Q: A tyrosine on YdhX, an uncharacterized ferredoxin-like protein from Escherichia coli O157:H7, hydrogen-bonds to the backbone of this nanobody's CDR2 loop. What surrounds it?

Target: NTRQEKEVRYAMIHDESRCNGCNICARACRKTNHAPAQGSRLSIAHIPVTDNDNETQYHFFRQSCQHCEDAPCIDVCPTGASWRDEQGIVRVEKSQCIGCSYCIGACPYQVRYLNPVTKVADKCDFCAESRLAKGFPPICVSACPEHALIFGREDSPEIQAWLQDNKYYQYQLPGAGKPHLYRRFGQHLIKKENV

Starting nanobody: EVQLVESGGGLVQPGGSLTLSCAASGSISSDATMAWYRQAPGKKRELVAGITNAGFKTYMDSVKGRFTISRDNAKNSVYLQMNSLRAEDTAVYYCTAKEVDDDSDDVDIYWGQGTLVTVSS

In silico complex, binder last:
């Protein structure tokens, strides 16, 4: 009796109901991955949702690579520098990247940038070399004081239980296939100062 | 310094359409969220629609299905397509951009000067 092998991919969960928009994850990402002054692998967008009286509700939306199943950034790369590894992580091989920026234009999520120091494309890679290869989760997961980020193999008991127990959504754009970032919707009140 | 310039306002009959445009000059960070607000005479400023760099959109309930926000990242521009306009949509419409500093807790909010939309027969 032969079991079929399943493709195993990493997934990240952003529980927006726990996120307070503090940006600590993005700062830790910058430090750990040596981001240049003009560029970021990860940002938390502050999206206003309602604005009543002196109060605004915000949706804190993580902007980072979705590690898409049908990644346009891989399709347009002339050298093969953009590729998907065995764990589903979309990677950029710096030694093969010629800095053409085709992948930046092709990404429907607009989460790649050209690093002006290294002259190659950069983006979130789940900290594959800096953390995962050393047995640690991505730095953003470890750094979040509200525990709003969960990371693991998509088929793991932890990820599957979370997905079963919680309402979630994914932000899927046309042409990229399934994203590997799951999200639980949340809104947060931020009071305006009187002026 | 970022400057936001709105255009496209004017007088239109009920049921009509207008497209508002907002062009950003200067450098806007990759995490910037852009939005349209409006303020009618004697009323508080209210959010109309918001959009992330990746194109994730939000709308106030009264404009859903009638208004569409979009952005062109290459031109640093955001647009508001307004269809099926009603008298209660009369207001000055403001473009905004909100940036969160990756290295601190600072938040910068930029506002345009506004463009007047009048819906009247």
């Amino acid at each position: 009796n032969t079991r079929q092998e399943k493709e195993v991919r990493y997934a990240m969960i952003h529980d927006e109901s726990r996120c307070n928009g503090c940006n600590i994850c993005a700062r830790a990402c910058r430090k750990t991955n040596h981001a240049p002054a003009q560029g970021s692998r990860l940002s938390i967008a502050h999206i206003p949702v309602t604005d009543n009286d002196n109060e605004t509700q915000y949706h804190f939306f993580r902007q980072s690579c979705q590690h898409c199943e049908d990644a346009p950034c891989i399709d347009v790369c002339p050298t093969g520098a953009s590729w998907r590894d065995e764990q589903g992580i979309v990677r950029v091989e710096k030694s093969q990247c010629i800095g053409c920026s085709y992948c930046i234009g092709a990404c429907p999520y607009q989460v790649r940038y050209l690093n002006p120091v290294t002259k190659v494309a950069d983006k979130c890679d789940f900290c594959a070399e800096s953390r995962l290869a050393k047995g640690f989760p991505p730095i953003c997961v470890s750094a979040c004081p509200e525990h709003a980020l969960i990371f693991g193999r998509e088929d793991s008991p932890e990820i599957q239980a979370w997905l079963q127990d919680n309402k979630y959504y994914q932000y899927q754009l046309p042409g990229a296939g399934k994203p590997h970032l799951y999200r639980r919707f949340g809104q947060h009140l931020i009071k305006k100062e009187n002026v | 310094e970022v400057q936001l310039v709105e255009s496209g306002g004017g007088l239109v009959q009920p049921g009509g359409s207008l497209t508002l445009s907002c062009a950003a000059s200067g450098s806007i960070s990759s995490d910037a969220t852009m939005a349209w607000y409006r303020q009618a005479p004697g009323k508080k400023r209210e959010l109309v629609a918001g959009i992330t760099n990746a194109g994730f959109k939000t709308y106030m309930d009264s404009v859903k299905g009638r208004f569409t926000i979009s952005r062109d990242n290459a031109k640093n521009s955001v647009y508001l397509q307004m269809n099926s306009l009603r008298a209660e949509d009369t207001a000055v419409y403001y473009c905004t951009a909100k940036e969160v500093d990756d290295d601190s807790d600072d938040v910068d909010i930029y506002w345009g000067q506004g463009t007047l939309v009048t819906v009247s027969s």

A: That is target Y171, which joins I47, F61 and Y109 in a largely hydrophobic surface under CDR2. CDR3 meets more polar target residues, including H46, R27 and R30. Numbering is sequential along each chain rather than by an antibody scheme. All structures and mutation effects here come from computational prediction, not measurement.

Q: What does D31I+D102Q do to the nanobody?

A: It is predicted to be neutral, so the starting design remains the current lead. In CDR1, I31 loses the aspartate's steady contact with target S43. In CDR3, Q102 trades a salt bridge with target R30 for hydrogen bonds to R30 and, through its backbone, R27, which may compensate.

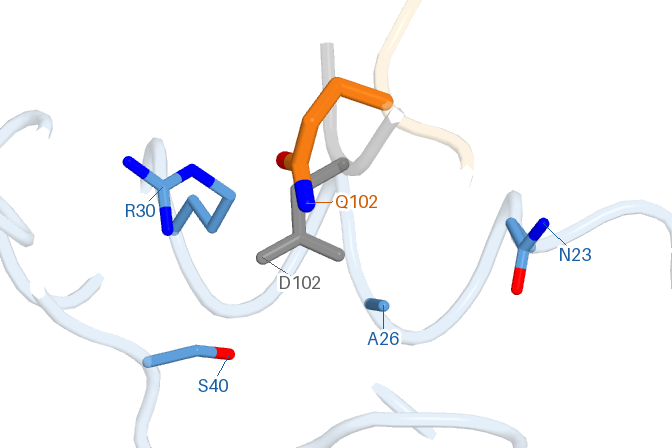
D102Q beside target N23, A26, R30 and S40, with the old side chain gray, the new one orange and target residues blue. Dashes in these pictures mark polar contacts in a single prediction; the description keeps to bonds found in a majority of the models.

Q: And D31L+A54L?

A: The modelled interface deteriorates sharply, and the pair is dropped. D31 lay against target S43, while A54 in CDR2 touched Y109 and bonded to Y171 through its backbone. The mutant cannot be placed reliably, so contacts cannot tell us which leucine is responsible.

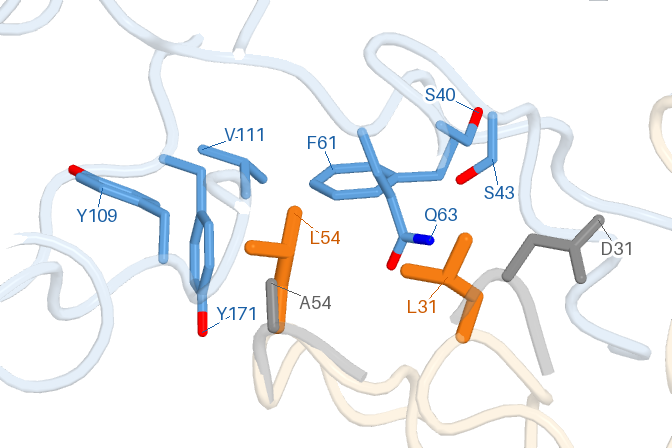
A54L and D31L, with target S43, F61, Q63, Y109 and Y171.

Q: How does F56M+D102A fare?

A: It is expected to help and becomes the current lead. In CDR2, flexible M56 keeps the ring's contacts with target I47, F61 and Y171, giving up H59. A102 still touches target R30, without the salt bridge. These losses do not explain the gain, and neither mutation can be credited alone.

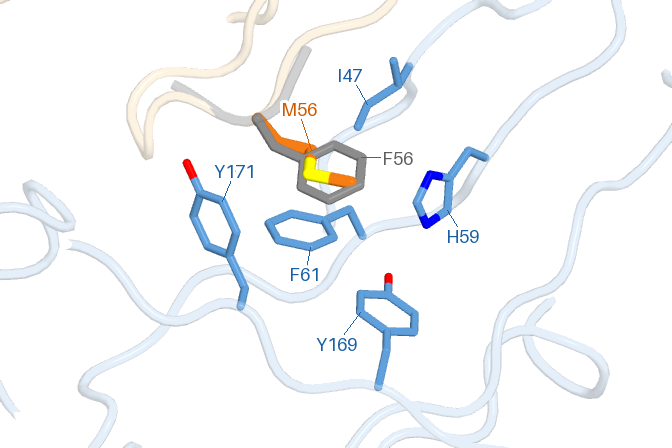
F56M among target I47, H59, F61, Y169 and Y171.

Q: What about adding N53L+K98R?

A: The modelled interface improves, and both are kept. N53 in CDR2 hydrogen-bonded to target Q63 and the Q110 backbone; leucine rests against Q110 and bonds to Q63 through its own backbone. In CDR3, R98 retains lysine's contacts with target H46 and Y58 and adds a hydrogen bond to H46. Arginine's broad tip may bridge those rings better, though either mutation could be responsible.

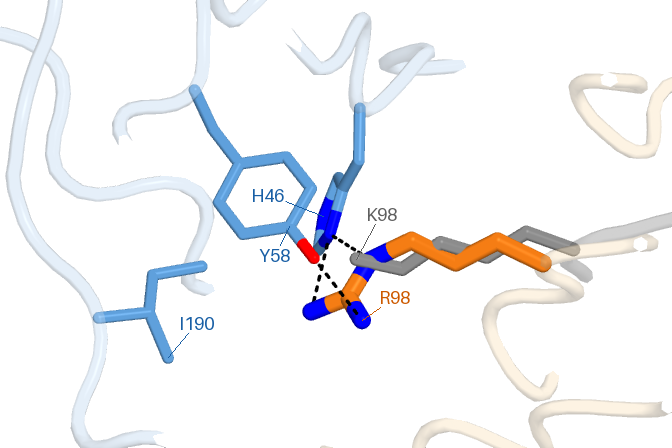
K98R with target H46, Y58 and I190.

Q: What happens with T52L?

A: It is predicted to be strongly deleterious and is discarded. T52 in CDR2 touched target A45 and I47 and hydrogen-bonded to Q63. Leucine contacts I47 and F61, but binder residues 53 and 54 lose their backbone bonds to Q63. Its bulk probably pushes the loop out of position.

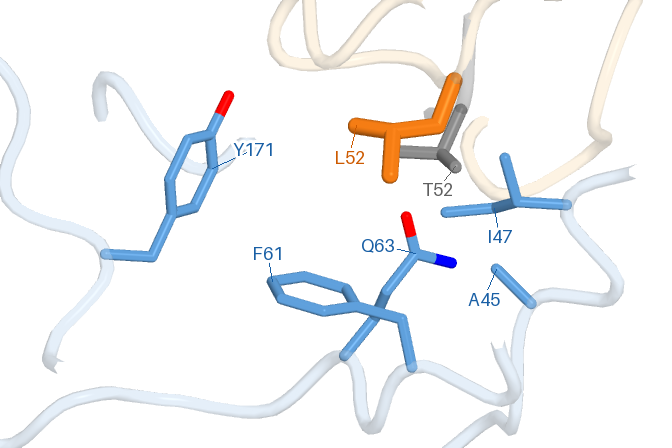
T52L near target A45, I47, F61, Q63 and Y171.

Q: And L53S+V100E?

A: This mutant is expected to reduce affinity, so the current lead stands. S53 hydrogen-bonds to target Q63 but loses the packing against Q110. E100 in CDR3 gains a hydrogen bond to target H46 but gives up valine's contact with N23. Bonds from binder T33 to H46 and binder D101 to N23 also disappear. The new polar groups may not repay those losses, though their effects cannot be separated.

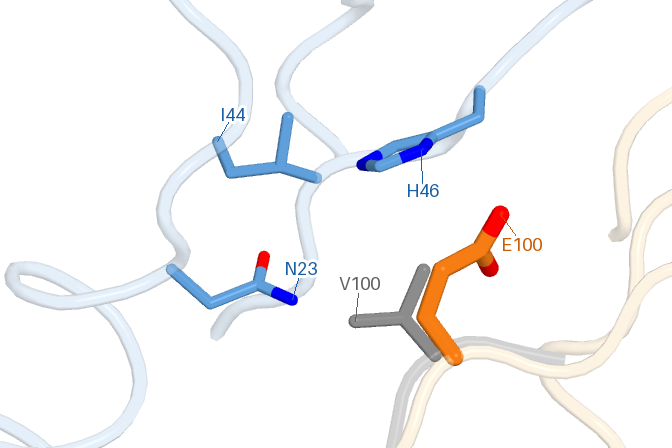
V100E beside target N23, I44 and H46.

Q: What does T52A do?

A: It is predicted to be beneficial and is carried forward. Alanine keeps only the contact with target I47, shedding threonine's contacts with A45 and Q63, while binder T33 now also reaches I47. Together with the leucine result, this suggests that a small side chain lets the loop settle.

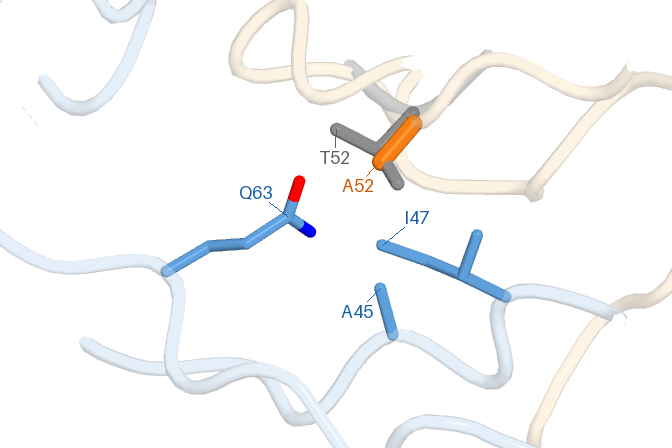
T52A with target A45, I47 and Q63.

Q: How about G55I+D105Y?

A: The pair is expected to hurt and is set aside. I55 meets target Y109 and Q110 but loses glycine's backbone bond to Y171. In CDR3, D105 only grazed target C22 and R27, whereas tyrosine lies against N23, I24 and R27 and hydrogen-bonds to R27. However, the nanobody shifts, separating its A52 from target I47 and breaking the bond from its L53 to Q63. The new contacts seem to come at the expense of CDR2's fit.

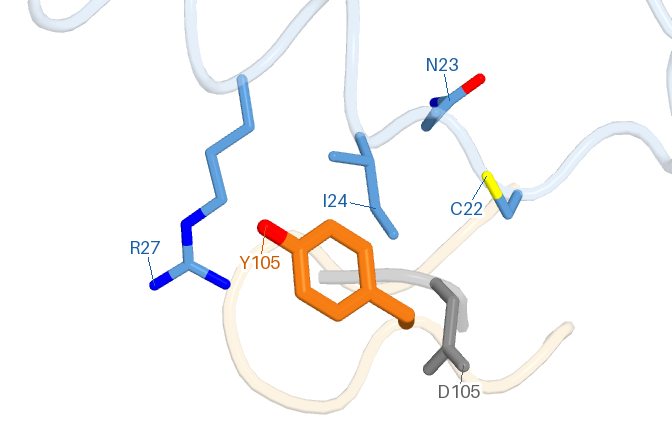
D105Y alongside target C22, N23, I24 and R27.

Q: What is the effect of A54M?

A: It is expected to enhance affinity, giving a new current lead. Alanine packed only against target Q63 and Y109. Methionine also reaches F61, Q66, V111 and Y171, preserving the backbone bonds to Q63 and Y171. Its unbranched, nonpolar chain appears to fill a pocket. Branched leucine may fit less well, although that mutant also carried D31L.

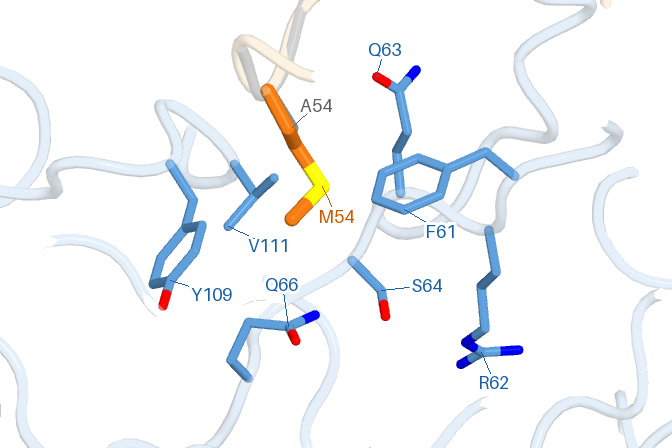
A54M among target F61, Q63, Q66, Y109 and V111.

Q: And M56V?

A: The modelled interface is about as good as before, so M56 stays. Valine loses target Y169 but keeps I47, F61 and Y171, including the backbone bond. Covering those residues is apparently enough.

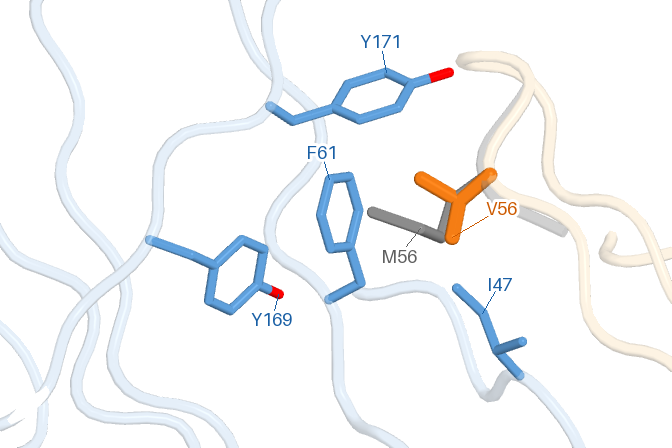
M56V with target I47, F61, Y169 and Y171.

Q: What about M56W+A102D?

A: The prediction is neutral, and neither is adopted. Tryptophan keeps methionine's contacts and adds target H59, F185, N194 and V195. D102 touches target R30 as alanine did, while binder D101 loses its bond to N23 and binder D105 its salt bridge with R27. Gains and losses may cancel, or the extra packing may be worth little.

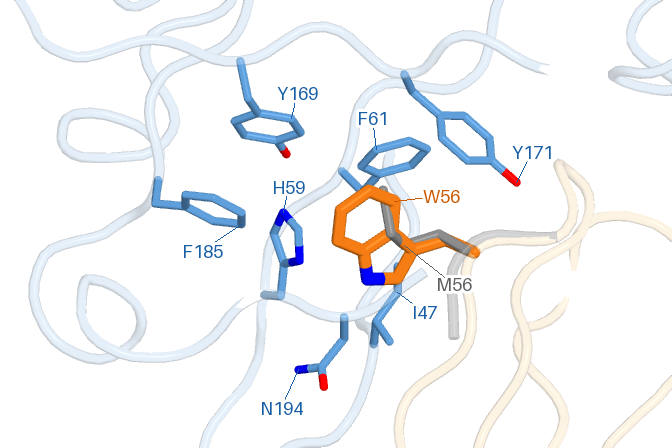
M56W amid target I47, H59, F61, Y169, Y171, F185 and N194.

Q: How does D103S compare?

A: It is expected neither to help nor to hurt, leaving the current lead in place. This CDR3 aspartate only brushed target R27 and R30, and serine just skims R27, so probably little is at stake.

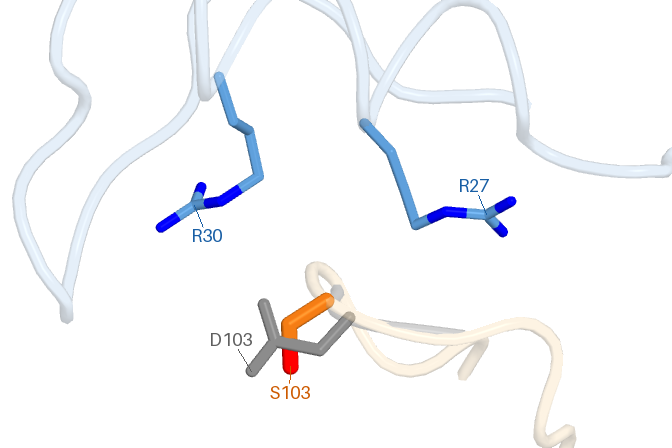
D103S near target R27 and R30.

Q: What does M54E do?

A: It is expected to hurt badly, so methionine stays. M54 nestled among target F61, Y109, V111 and Y171, whereas the mutant has no dependable pose to inspect. A likely reason is the cost of burying a charge in largely nonpolar surroundings.

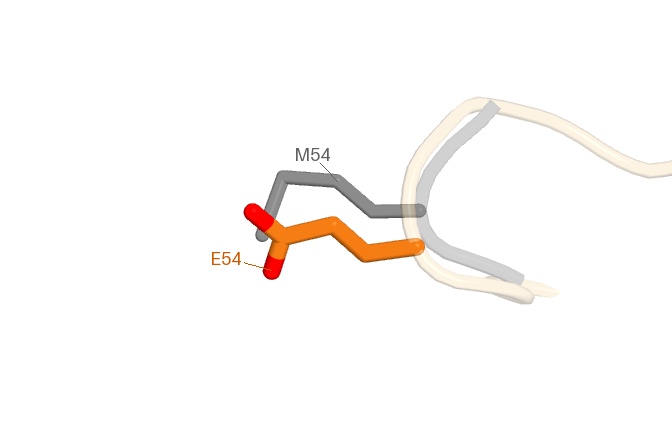
M54E, with the previous binder overlaid on the new pose and no target residue near enough to draw.

Q: And T58E?

A: It is predicted to be neutral and is not kept. T58 in CDR2 hardly reached target I47, P48 and V49. Glutamate lies against I47 and V49 and hydrogen-bonds to H59, while binder D105 loses contact with target C22. The contacts do not show why no benefit follows.

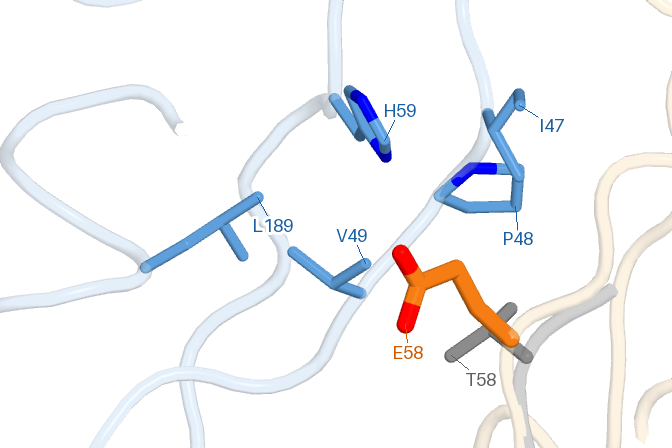
T58E beside target I47, P48, V49, H59 and L189.

Q: Which design is best overall?

A: The one carrying T52A+N53L+A54M+F56M+K98R+D102A, whose interface is confidently predicted and far better than the starting model's.

Final nanobody: EVQLVESGGGLVQPGGSLTLSCAASGSISSDATMAWYRQAPGKKRELVAGIALMGMKTYMDSVKGRFTISRDNAKNSVYLQMNSLRAEDTAVYYCTAREVDADSDDVDIYWGQGTLVTVSS

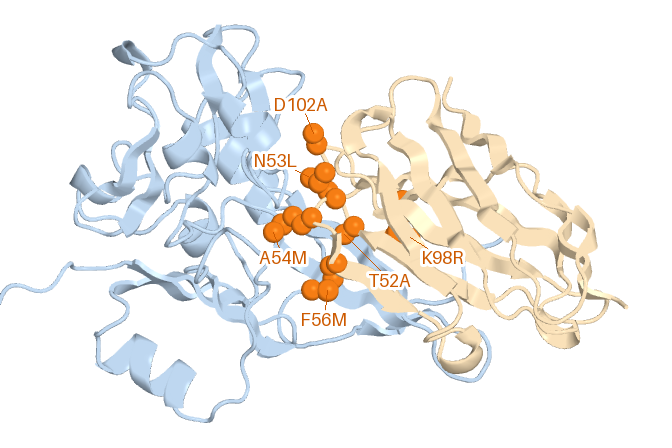
The final complex, with the target pale blue, the binder pale orange and side chains that differ from the start as orange spheres.

Q: So what does this target want from a binder?

A: The predictions favor a closely seated CDR2 whose backbone bonds to target Q63 and Y171. That means a small side chain at binder position 52, a flexible nonpolar one at 54, and a hydrophobic one at 56, where size matters little. They also favor L53, G55, V100 and an R98 that engages target H46 and Y58, although that evidence comes from paired mutations. Acidic residues at binder positions 102 and 103 appear dispensable. The predictions argue against bulk at 52, negative charge at 54, and extra contacts that displace CDR2.